The target was adenylate kinase from a Candidatus Woesearchaeota archaeon.

Target sequence: MAQHIIILGPQASGKGTQAEMLAHELNHRHISMGEKLREEVASGSKLGQMMKAHMDNGELVPDDLTNKMILRELERSPNGAILDGFPRTIAQAKFLDDHIEIAHVIALTISDKTAVERIGGRRECPKGHNYHTKYNPPKKPGFCDTDGLPLRQRSDDTPATIMKRLALYHEQTEPLIAHYKSKVISINGEPSIPEVHLAVLKALHHRKR

Starting antibody Fv, numbered sequentially along each chain: VH: EVQLVQSGAEVKKPGESLKISCKGSGYTFTNYYMHWVRQAPGQRLEWMGSIEPVLGETAYNQKFKDRFVFSLDTSVSTAYLQISSLKAEDTAVYYCARLGYSRRAYWGQGTTVTVSS VL: DIQMTQSPSSVSASVGDRVTITCSASQGINYRLNWYQQKPGKAPKLLIYHASRLQSGVPSRFSGSGSGTDFTLTISSLQPEDFATYYCQYYTLYVRTFGGGTKLEIK

Here is the predicted structure of the unmutated complex.
């Protein structure tokens, strides 16, 4: 029986990776809102052209367009879907509830300290090779292993900017968690990718009882 | 609360035309497909087709691709069914319905159409 | 085109009886099947969605089962208000296909 699952998590929680692993394990489709929006635009469809027109004018894509796209993706998900990046608002959550049953909401949590560490330690060279000062350091501090070019931190990866983005995420997410209350499963996102994945699977198995 | 309110009963002669309205309230009209369903006296439900409210895209059951036209006016949250060149066989109750993809359905009260000489 | 065949076309039963209604699809439709109840002079009411899910507010004596091509609606203990016509419905995003209906009458 198909079960639709929402996955929530702040930046650096590993949400996308966990969604993809869970989708593979459950034979579900991973529906990443950002990826599907880009694909729709690239396809040149009528829906994609309307979305592109808004984006080209510096406008947000209206909910009625994104809602139509999500319905198409759900129709293509006969075994179930892992919804990543949608819903982001109560209005979108109510829209989903009018069309499908949401079985579970997986909420990945990490501390603000961990998020700052994971994002704030990111470094990249001008050619796009990526490092992390703690988890994937270059052999020579401050320089890319591949091309020898100096590494830089993104301008928006400062602790103050990261904390602002985390605060916005929590503000956006709290109403969603309240809306889905009994269906929400909180999972500690601090451990390794495989450990988090196992924790998600164990939690879903327990809820099936 | 979601409501679909249809226009009143019609008595018509063969060859005439009519337009049934279906006004939605209590929800965001542009988020949902509107479906039309016919039921002749004593007969089964027949799906006539649907209209998508953002792009105006229609899907018609092949049986109803002629003489039946769906339209809508999103500014007043209203869907329309127009039937031209009425025949006696068009005598039926016509429903509009807001049908969720998999779950939840809301139906209008139905519009009784009688076509007789 | 998918065709939906309901059986039986009618059934007579008494209050308290268990009733089973079947619906067959001409091709595999996975779980894309709903069940509706219609009383005379009224619009249809959704009972079961996605083959087996009970719609909110519908009594638990109603249940649905099946997948693929063969589906069943069961009423475990008939009540006076259950005498009606029942329809299965195949669904996609745009399209709906109703079965022929099953009229449930008082014996």
């Amino acid at each position: 029986m198909a079960q639709h699952i929402i996955i929530l998590g702040p930046q650096a929680s590993g949400k996308g990776t966990q969604a993809e692993m869970l989708a593979h394990e459950l034979n579900h489709r991973h529906i990443s809102m950002g990826e599907k929006l880009r694909e729709e635009v690239a396809s040149g469809s009528k829906l994609g052209q309307m979305m592109k027109a808004h984006m080209d004018n510096g406008e947000l894509v209206p909910d009625d367009l994104t809602n139509k796209m999500i319905l198409r993706e759900l129709e293509r998900s006969p075994n179930g879907a892992i919804l990543d990046g949608f819903p982001r608002t109560i209005a979108q959550a109510k829209f989903l509830d009018d069309h499908i049953e949401i079985a579970h909401v997986i909420a990945l949590t990490i501390s603000d300290k961990t998020a700052v560490e994971r994002i704030g330690g990111r470094r990249e060279c001008p050619k796009g090779h990526n490092y992390h000062t703690k988890y994937n350091p270059p052999k020579k501090p401050g320089f890319c292993d591949t091309d020898g070019l100096p590494l830089r931190q993104r301008s928006d990866d400062t602790p103050a900017t990261i904390m602002k983005r985390l605060a916005l995420y929590h503000e956006q997410t709290e109403p969603l968690i309240a809306h889905y209350k009994s269906k929400v499963i909180s999972i500690n996102g601090e451990p390794s990718i495989p450990e988090v994945h196992l924790a998600v699977l164990k939690a879903l198995h327990h809820r099936k009882r | 609360e979601v409501q679909l309110v249809q226009s009143g009963a019609e008595v018509k002669k063969p060859g005439e035309s009519l337009k049934i309205s279906c006004k939605g309230s209590g929800y965001t009209f542009t988020n949902y497909y509107m479906h039309w369903v016919r039921q002749a006296p004593g007969q089964r439900l027949e799906w006539m087709g649907s209209i998508e409210p953002v792009l105006g895209e229609t899907a018609y059951n092949q049986k109803f691709k002629d003489r039946f036209v769906f339209s809508l006016d999103t500014s007043v949250s209203t869907a329309y069914l127009q039937i031209s060149s009425l025949k006696a066989e068009d005598t039926a109750v016509y429903y509009c319905a807001r049908l969720g993809y998999s779950r939840r359905a809301y139906w209008g009260q139905g519009t009784t159409v009688t076509v007789s000489s | 085109d998918i065709q939906m065949t309901q059986s039986p076309s009618s059934v007579s039963a008494s209050v308290g009886d268990r009733v089973t209604i079947t619906c067959s699809a001409s091709q595999g439709i996975n779980y894309r099947l709903n069940w509706y109840q219609q009383k005379p002079g009224k619009a249809p009411k959704l009972l079961i969605y996605h083959a087996s899910r009970l719609q909110s507010g519908v009594p638990s004596r109603f249940s649905g089962s099946g997948s693929g091509t063969d589906f069943t609606l069961t009423i475990s203990s008939l009540q006076p208000e259950d005498f009606a016509t029942y329809y299965c419905q195949y669904y996609t995003l745009y399209v709906r296909t109703f079965g022929g209906g099953t009229k449930l009458e008082i014996k």

All structures and binding outcomes here were predicted by computation, and none was measured.

## VH S102T

VH S102, in CDR-H3, made a backbone-to-backbone hydrogen bond with target H99. The calculation had no real preference between threonine and serine, so the starting design remained the template. T102 kept that bond and added another to the H99 backbone, while VH Y101 gained packing against target L74. The main-chain pairing apparently had room for a small branched side chain.

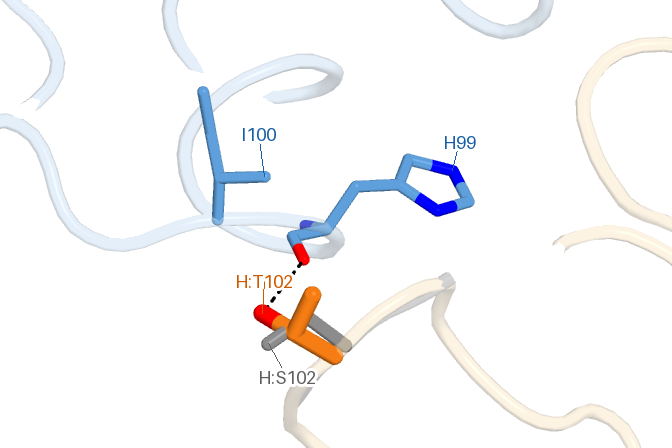
VH S102T beside target H99 and I100, with the old side chain in gray, the new one in orange and target residues in blue. The close-ups each come from a single predicted structure, whose polar contacts are dashed; only those that persist from model to model count as bonds in the text.

## VH V54N and R103K

VH V54, in CDR-H2, rested against target D64. VH R103, in CDR-H3, packed on target H99 and I100, paired with the H99 backbone and hydrogen-bonded to the backbones of D97 and I100. The double mutation was strongly disfavored by the calculation.

N54 hardly reached D64. K103 kept the D97 bond, packed on D98 and formed a salt bridge with E101, but lost H99 and I100. The VH N31 bond to target N67 and the VL R53 salt bridge to target E101 also disappeared. Lysine probably could not reproduce arginine's spread of hydrogen bonds, although neither mutation was tested alone.

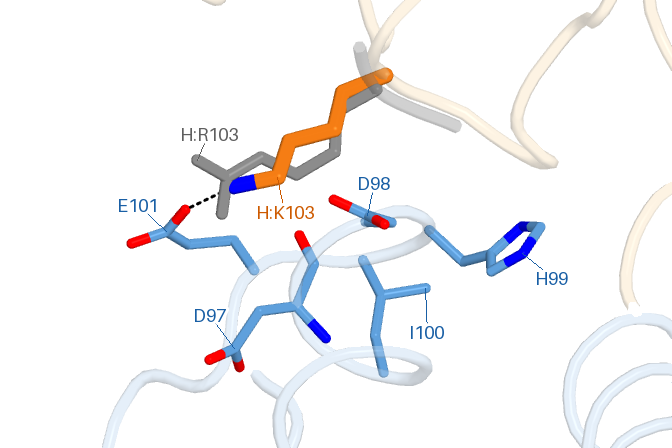
VH R103K with target D97, D98, H99, I100 and E101.

## VH N31V

In CDR-H1, VH N31 hydrogen-bonded to target N67 and lay against F95. Valine was neither favored nor disfavored, and the template stayed the same. V31 packed on D64 and F95 without the N67 bond, and VH Y33 lost its hydrogen bond to target K68. The added packing may have offset the missing polar contacts.

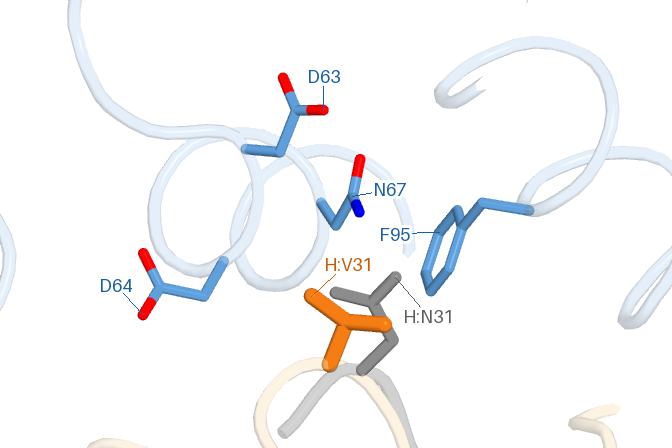
VH N31V with target D63, D64, N67 and F95.

## VH E52D

VH E52, in CDR-H2, packed against the helical target residue K68 without forming a salt bridge. The calculation favored aspartate, and this design became the template.

D52 kept the packing and formed a salt bridge with K68, while VH E57 lost its own. VH L55 gained a backbone hydrogen bond to target K46, and VL Y94 a hydrogen bond to target R72. The shorter side chain probably placed its carboxylate better for the lysine.

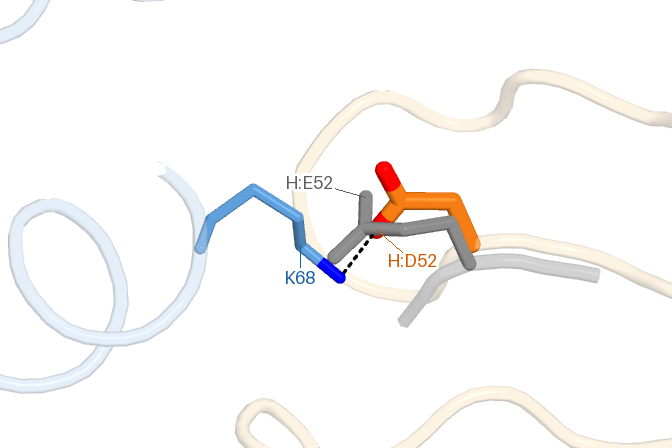
VH E52D with target K68.

## VH G100S

VH G100, in CDR-H3, only grazed target D98 and H99. Serine left the prediction essentially unchanged and was not carried forward. S100 hydrogen-bonded to the D98 backbone and packed on H99, and neighboring VH residues gained contacts too. However, VL R53 lost its packing on target M1, as did VL L93 on target E75, so gains and losses may have cancelled.

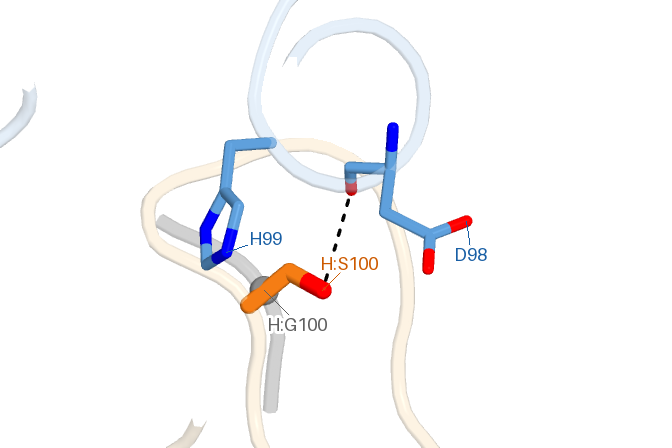
VH G100S with target D98 and H99.

## VH S102M

This design put methionine at VH S102, the residue paired with the backbone of target H99. It was disfavored by the calculation. M102 kept the pairing and packed on target I100, but VH R103 lost its own backbone bond with H99. Since threonine had been tolerated, the longer side chain probably disturbed the loop's fit.

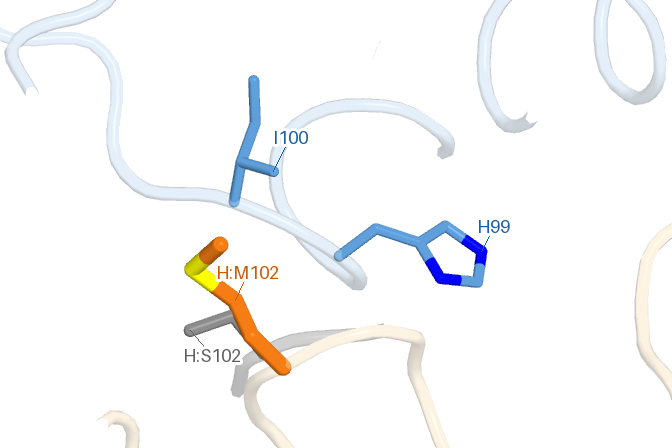
VH S102M with target H99 and I100.

## VH G100Y and VL Y31R

VH G100 made only glancing contact with target D98 and H99, and VL Y31, in CDR-L1, packed on target M1. The calculation strongly disfavored changing them to tyrosine and arginine. No reliable binding pose emerged, so the new contacts could not be read. A large ring may not fit where glycine and serine did, but the VL mutation could also have been responsible.

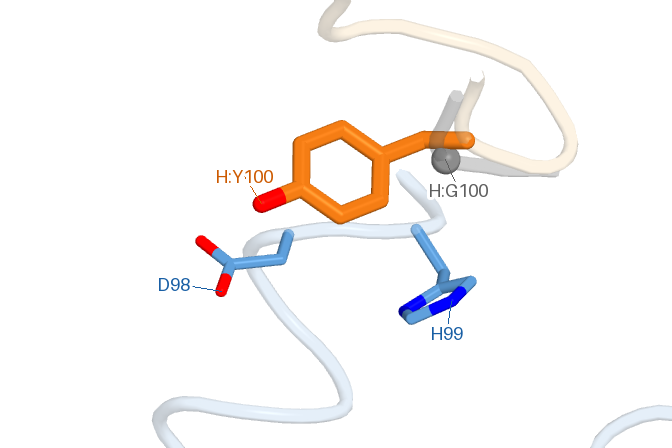
VH G100Y with target D98 and H99.

## VH Y101L and S102M

VH Y101, in CDR-H3, packed on target E75 and H99, and both it and VH S102 made backbone hydrogen bonds to H99. Together, leucine and methionine were heavily disfavored.

L101 kept those contacts and reached target L71 and L74, while M102 again packed on I100. VL Y31 lost target M1, and VL Y94 lost its bond to target R72. The penalty exceeded that of S102M alone, suggesting that leucine added a cost in this pairing, though its own contacts did not explain why.

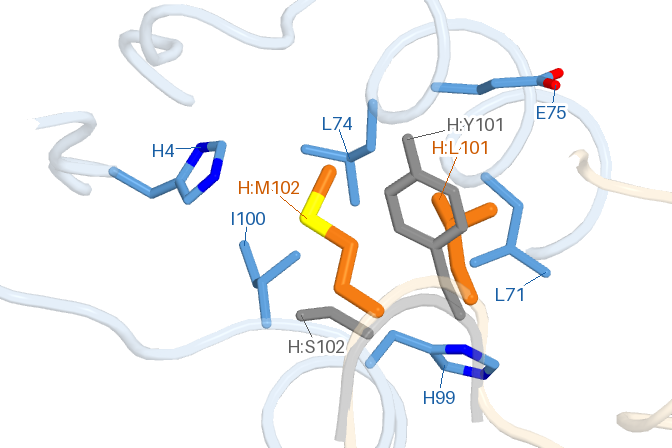
VH Y101L and S102M with target H4, L71, L74, E75, H99 and I100.

## VH D52F

VH D52 packed on target K68 and formed a salt bridge with it. Phenylalanine in its place was disfavored by the calculation. F52 still lay against the lysine but could not pair with its charge. VH E57 regained its K68 salt bridge, while the bonds from VH L55 to target K46 and VL Y94 to target R72 vanished. An acid at 57 seemed a poor substitute for aspartate at 52.

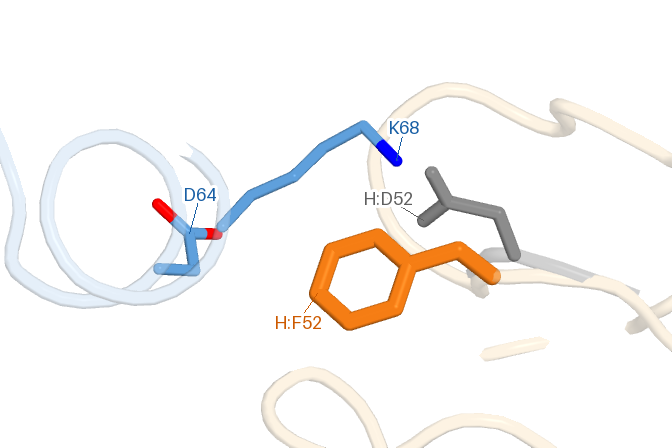
VH D52F with target D64 and K68.

## VH L55D

VH L55, in CDR-H2, packed on target K46 and M50 and made a backbone hydrogen bond to K46. The calculation disfavored aspartate here. D55 formed salt bridges with K46 and K68 but lost the M50 packing and the backbone bond, and VL Y94 released target R72. The charge pairs probably did not repay the loss of hydrophobic contact.

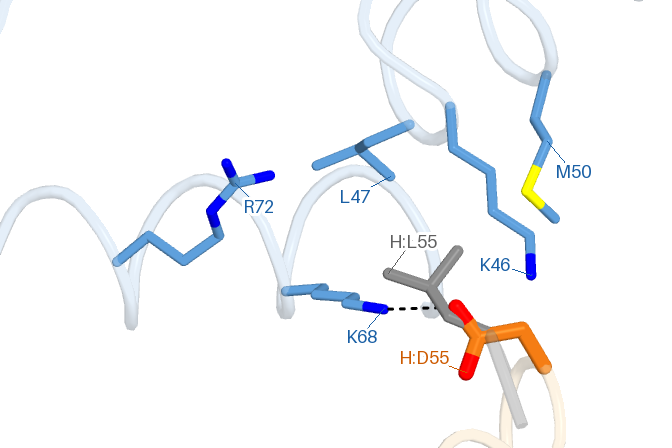
VH L55D with target K46, L47, M50, K68 and R72.

## VH Y32F and Y33E

In CDR-H1, VH Y32 packed on target F95, D98 and H99 and hydrogen-bonded to D98, while VH Y33 packed on target K68. This pair of mutations was favored by the calculation and joined E52D in the template.

F32 stayed against D98 and H99, without the hydrogen bond or the F95 contact. E33 formed a salt bridge with K68 alongside VH D52. Better charge complementarity around the lysine was a plausible reason, but the two mutations were never separated.

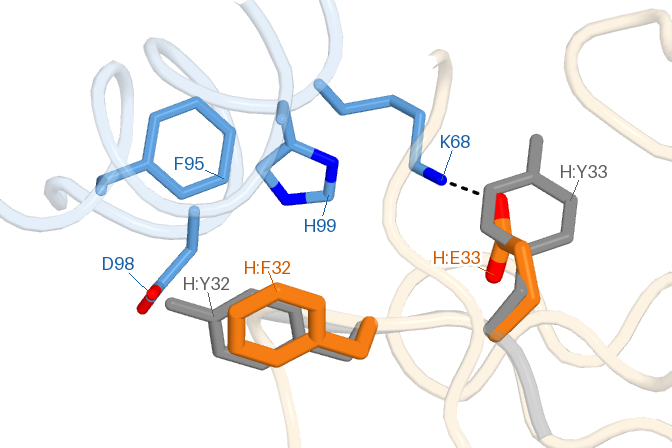
VH Y32F and Y33E with target K68, F95, D98 and H99.

## VH L55D with F32 and E33

In the updated template, VH L55 packed on target K46 and L47 and retained its backbone bond to K46. Aspartate was again disfavored.

D55 kept its K46 contacts, including that bond, but lost L47. It formed a salt bridge with K68, as did VH E57, while VH E33 lost its own. Both L55D designs gave up packing on a nonpolar target residue, which made that the likelier cause. Competition among acids for K68 may have contributed.

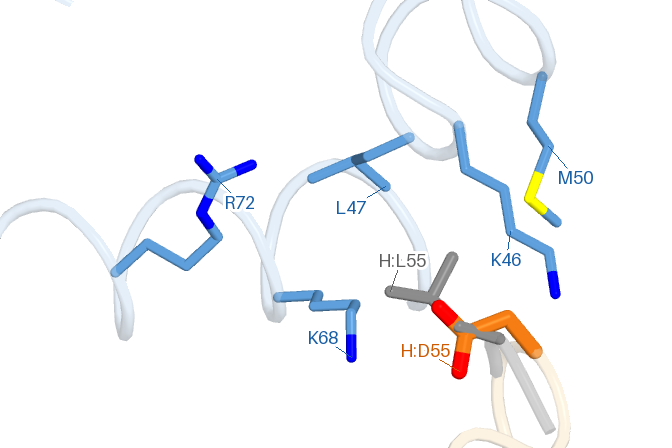
VH L55D with target K46, L47, M50, K68 and R72.

## VH D52F and G100S

VH D52 held a salt bridge with target K68, and VH G100 sat at the edge of target D98 and H99. The calculation disfavored the combined mutations by a wide margin.

F52 scarcely contacted K68, and VH E33 lost its salt bridge as VH E57 gained one. S100 hydrogen-bonded to D98 and packed on D98 and H99, but VH R104 lost its D98 salt bridge. Because G100S had been neutral on the earlier template, D52F was the likelier source of the penalty.

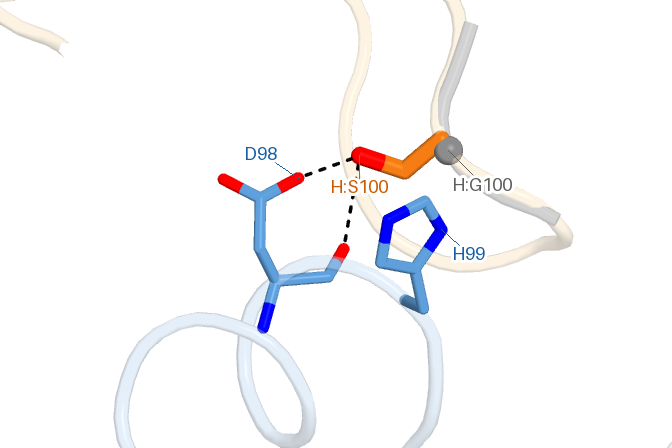
VH G100S with target D98 and H99.

## VH D52F with F32 and E33

Here phenylalanine alone replaced VH D52, the salt-bridge partner of target K68. It was strongly disfavored, showing that G100S was not needed for a large penalty.

F52 packed on K68, VH E57 again took over from VH E33, and VH N31 lost its bond to target N67. Added packing by VH F32 on target F95 and VH L55 on target M50 did not compensate. The cost was greater than on the earlier template, perhaps because D52 helped hold K68 where E33 could reach it.

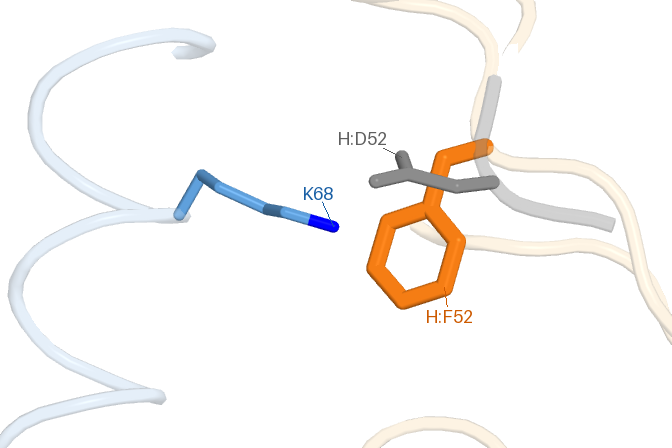
VH D52F with target K68.

## Final design and target preferences

The best design carried VH Y32F, Y33E and E52D, with VL unchanged. The calculation strongly favored it over the start and gave a confident predicted interface.

Final sequence: VH: EVQLVQSGAEVKKPGESLKISCKGSGYTFTNFEMHWVRQAPGQRLEWMGSIDPVLGETAYNQKFKDRFVFSLDTSVSTAYLQISSLKAEDTAVYYCARLGYSRRAYWGQGTTVTVSS VL: DIQMTQSPSSVSASVGDRVTITCSASQGINYRLNWYQQKPGKAPKLLIYHASRLQSGVPSRFSGSGSGTDFTLTISSLQPEDFATYYCQYYTLYVRTFGGGTKLEIK

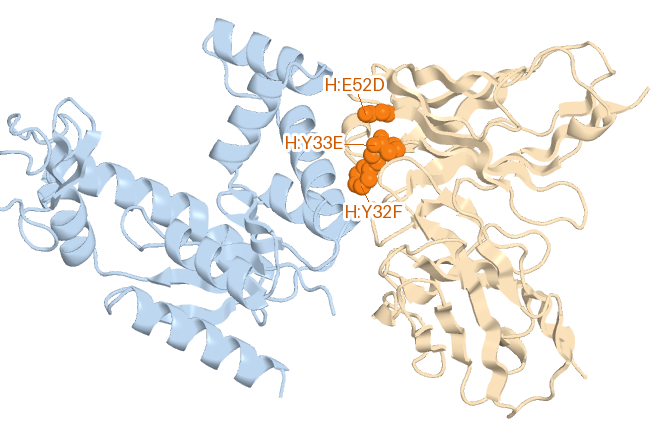
The final complex, with the target in pale blue, the binder in pale orange and side chains that differ from the start as orange spheres.

The predictions favored well-placed acids around target K68: aspartate at VH 52, joined by glutamate at VH 33, which was tested only with F32. Beside target K46, L47 and M50, they favored hydrophobic leucine at VH 55 over a further acid.

The target segment from D97 to E101 carried much of the remaining interface. VH Y101, S102 and R103 made backbone bonds with H99, VH F32 packed on D98 and H99, and VH R98 and R104 formed salt bridges with D98. VL Y49 and R53 engaged target E101, while VL R32 and L93 held the helix around target E75, though these VL positions were never varied. Small side chains suited VH 100 and 102, and VH 31 accepted asparagine or valine.

The predictions argued against phenylalanine at VH 52, aspartate at VH 55 and methionine at VH 102. They also disfavored VH V54N with R103K, VH Y101L with S102M, and VH G100Y with VL Y31R. Extra contacts alone were a poor guide, since several disfavored designs gained them while displacing existing ones.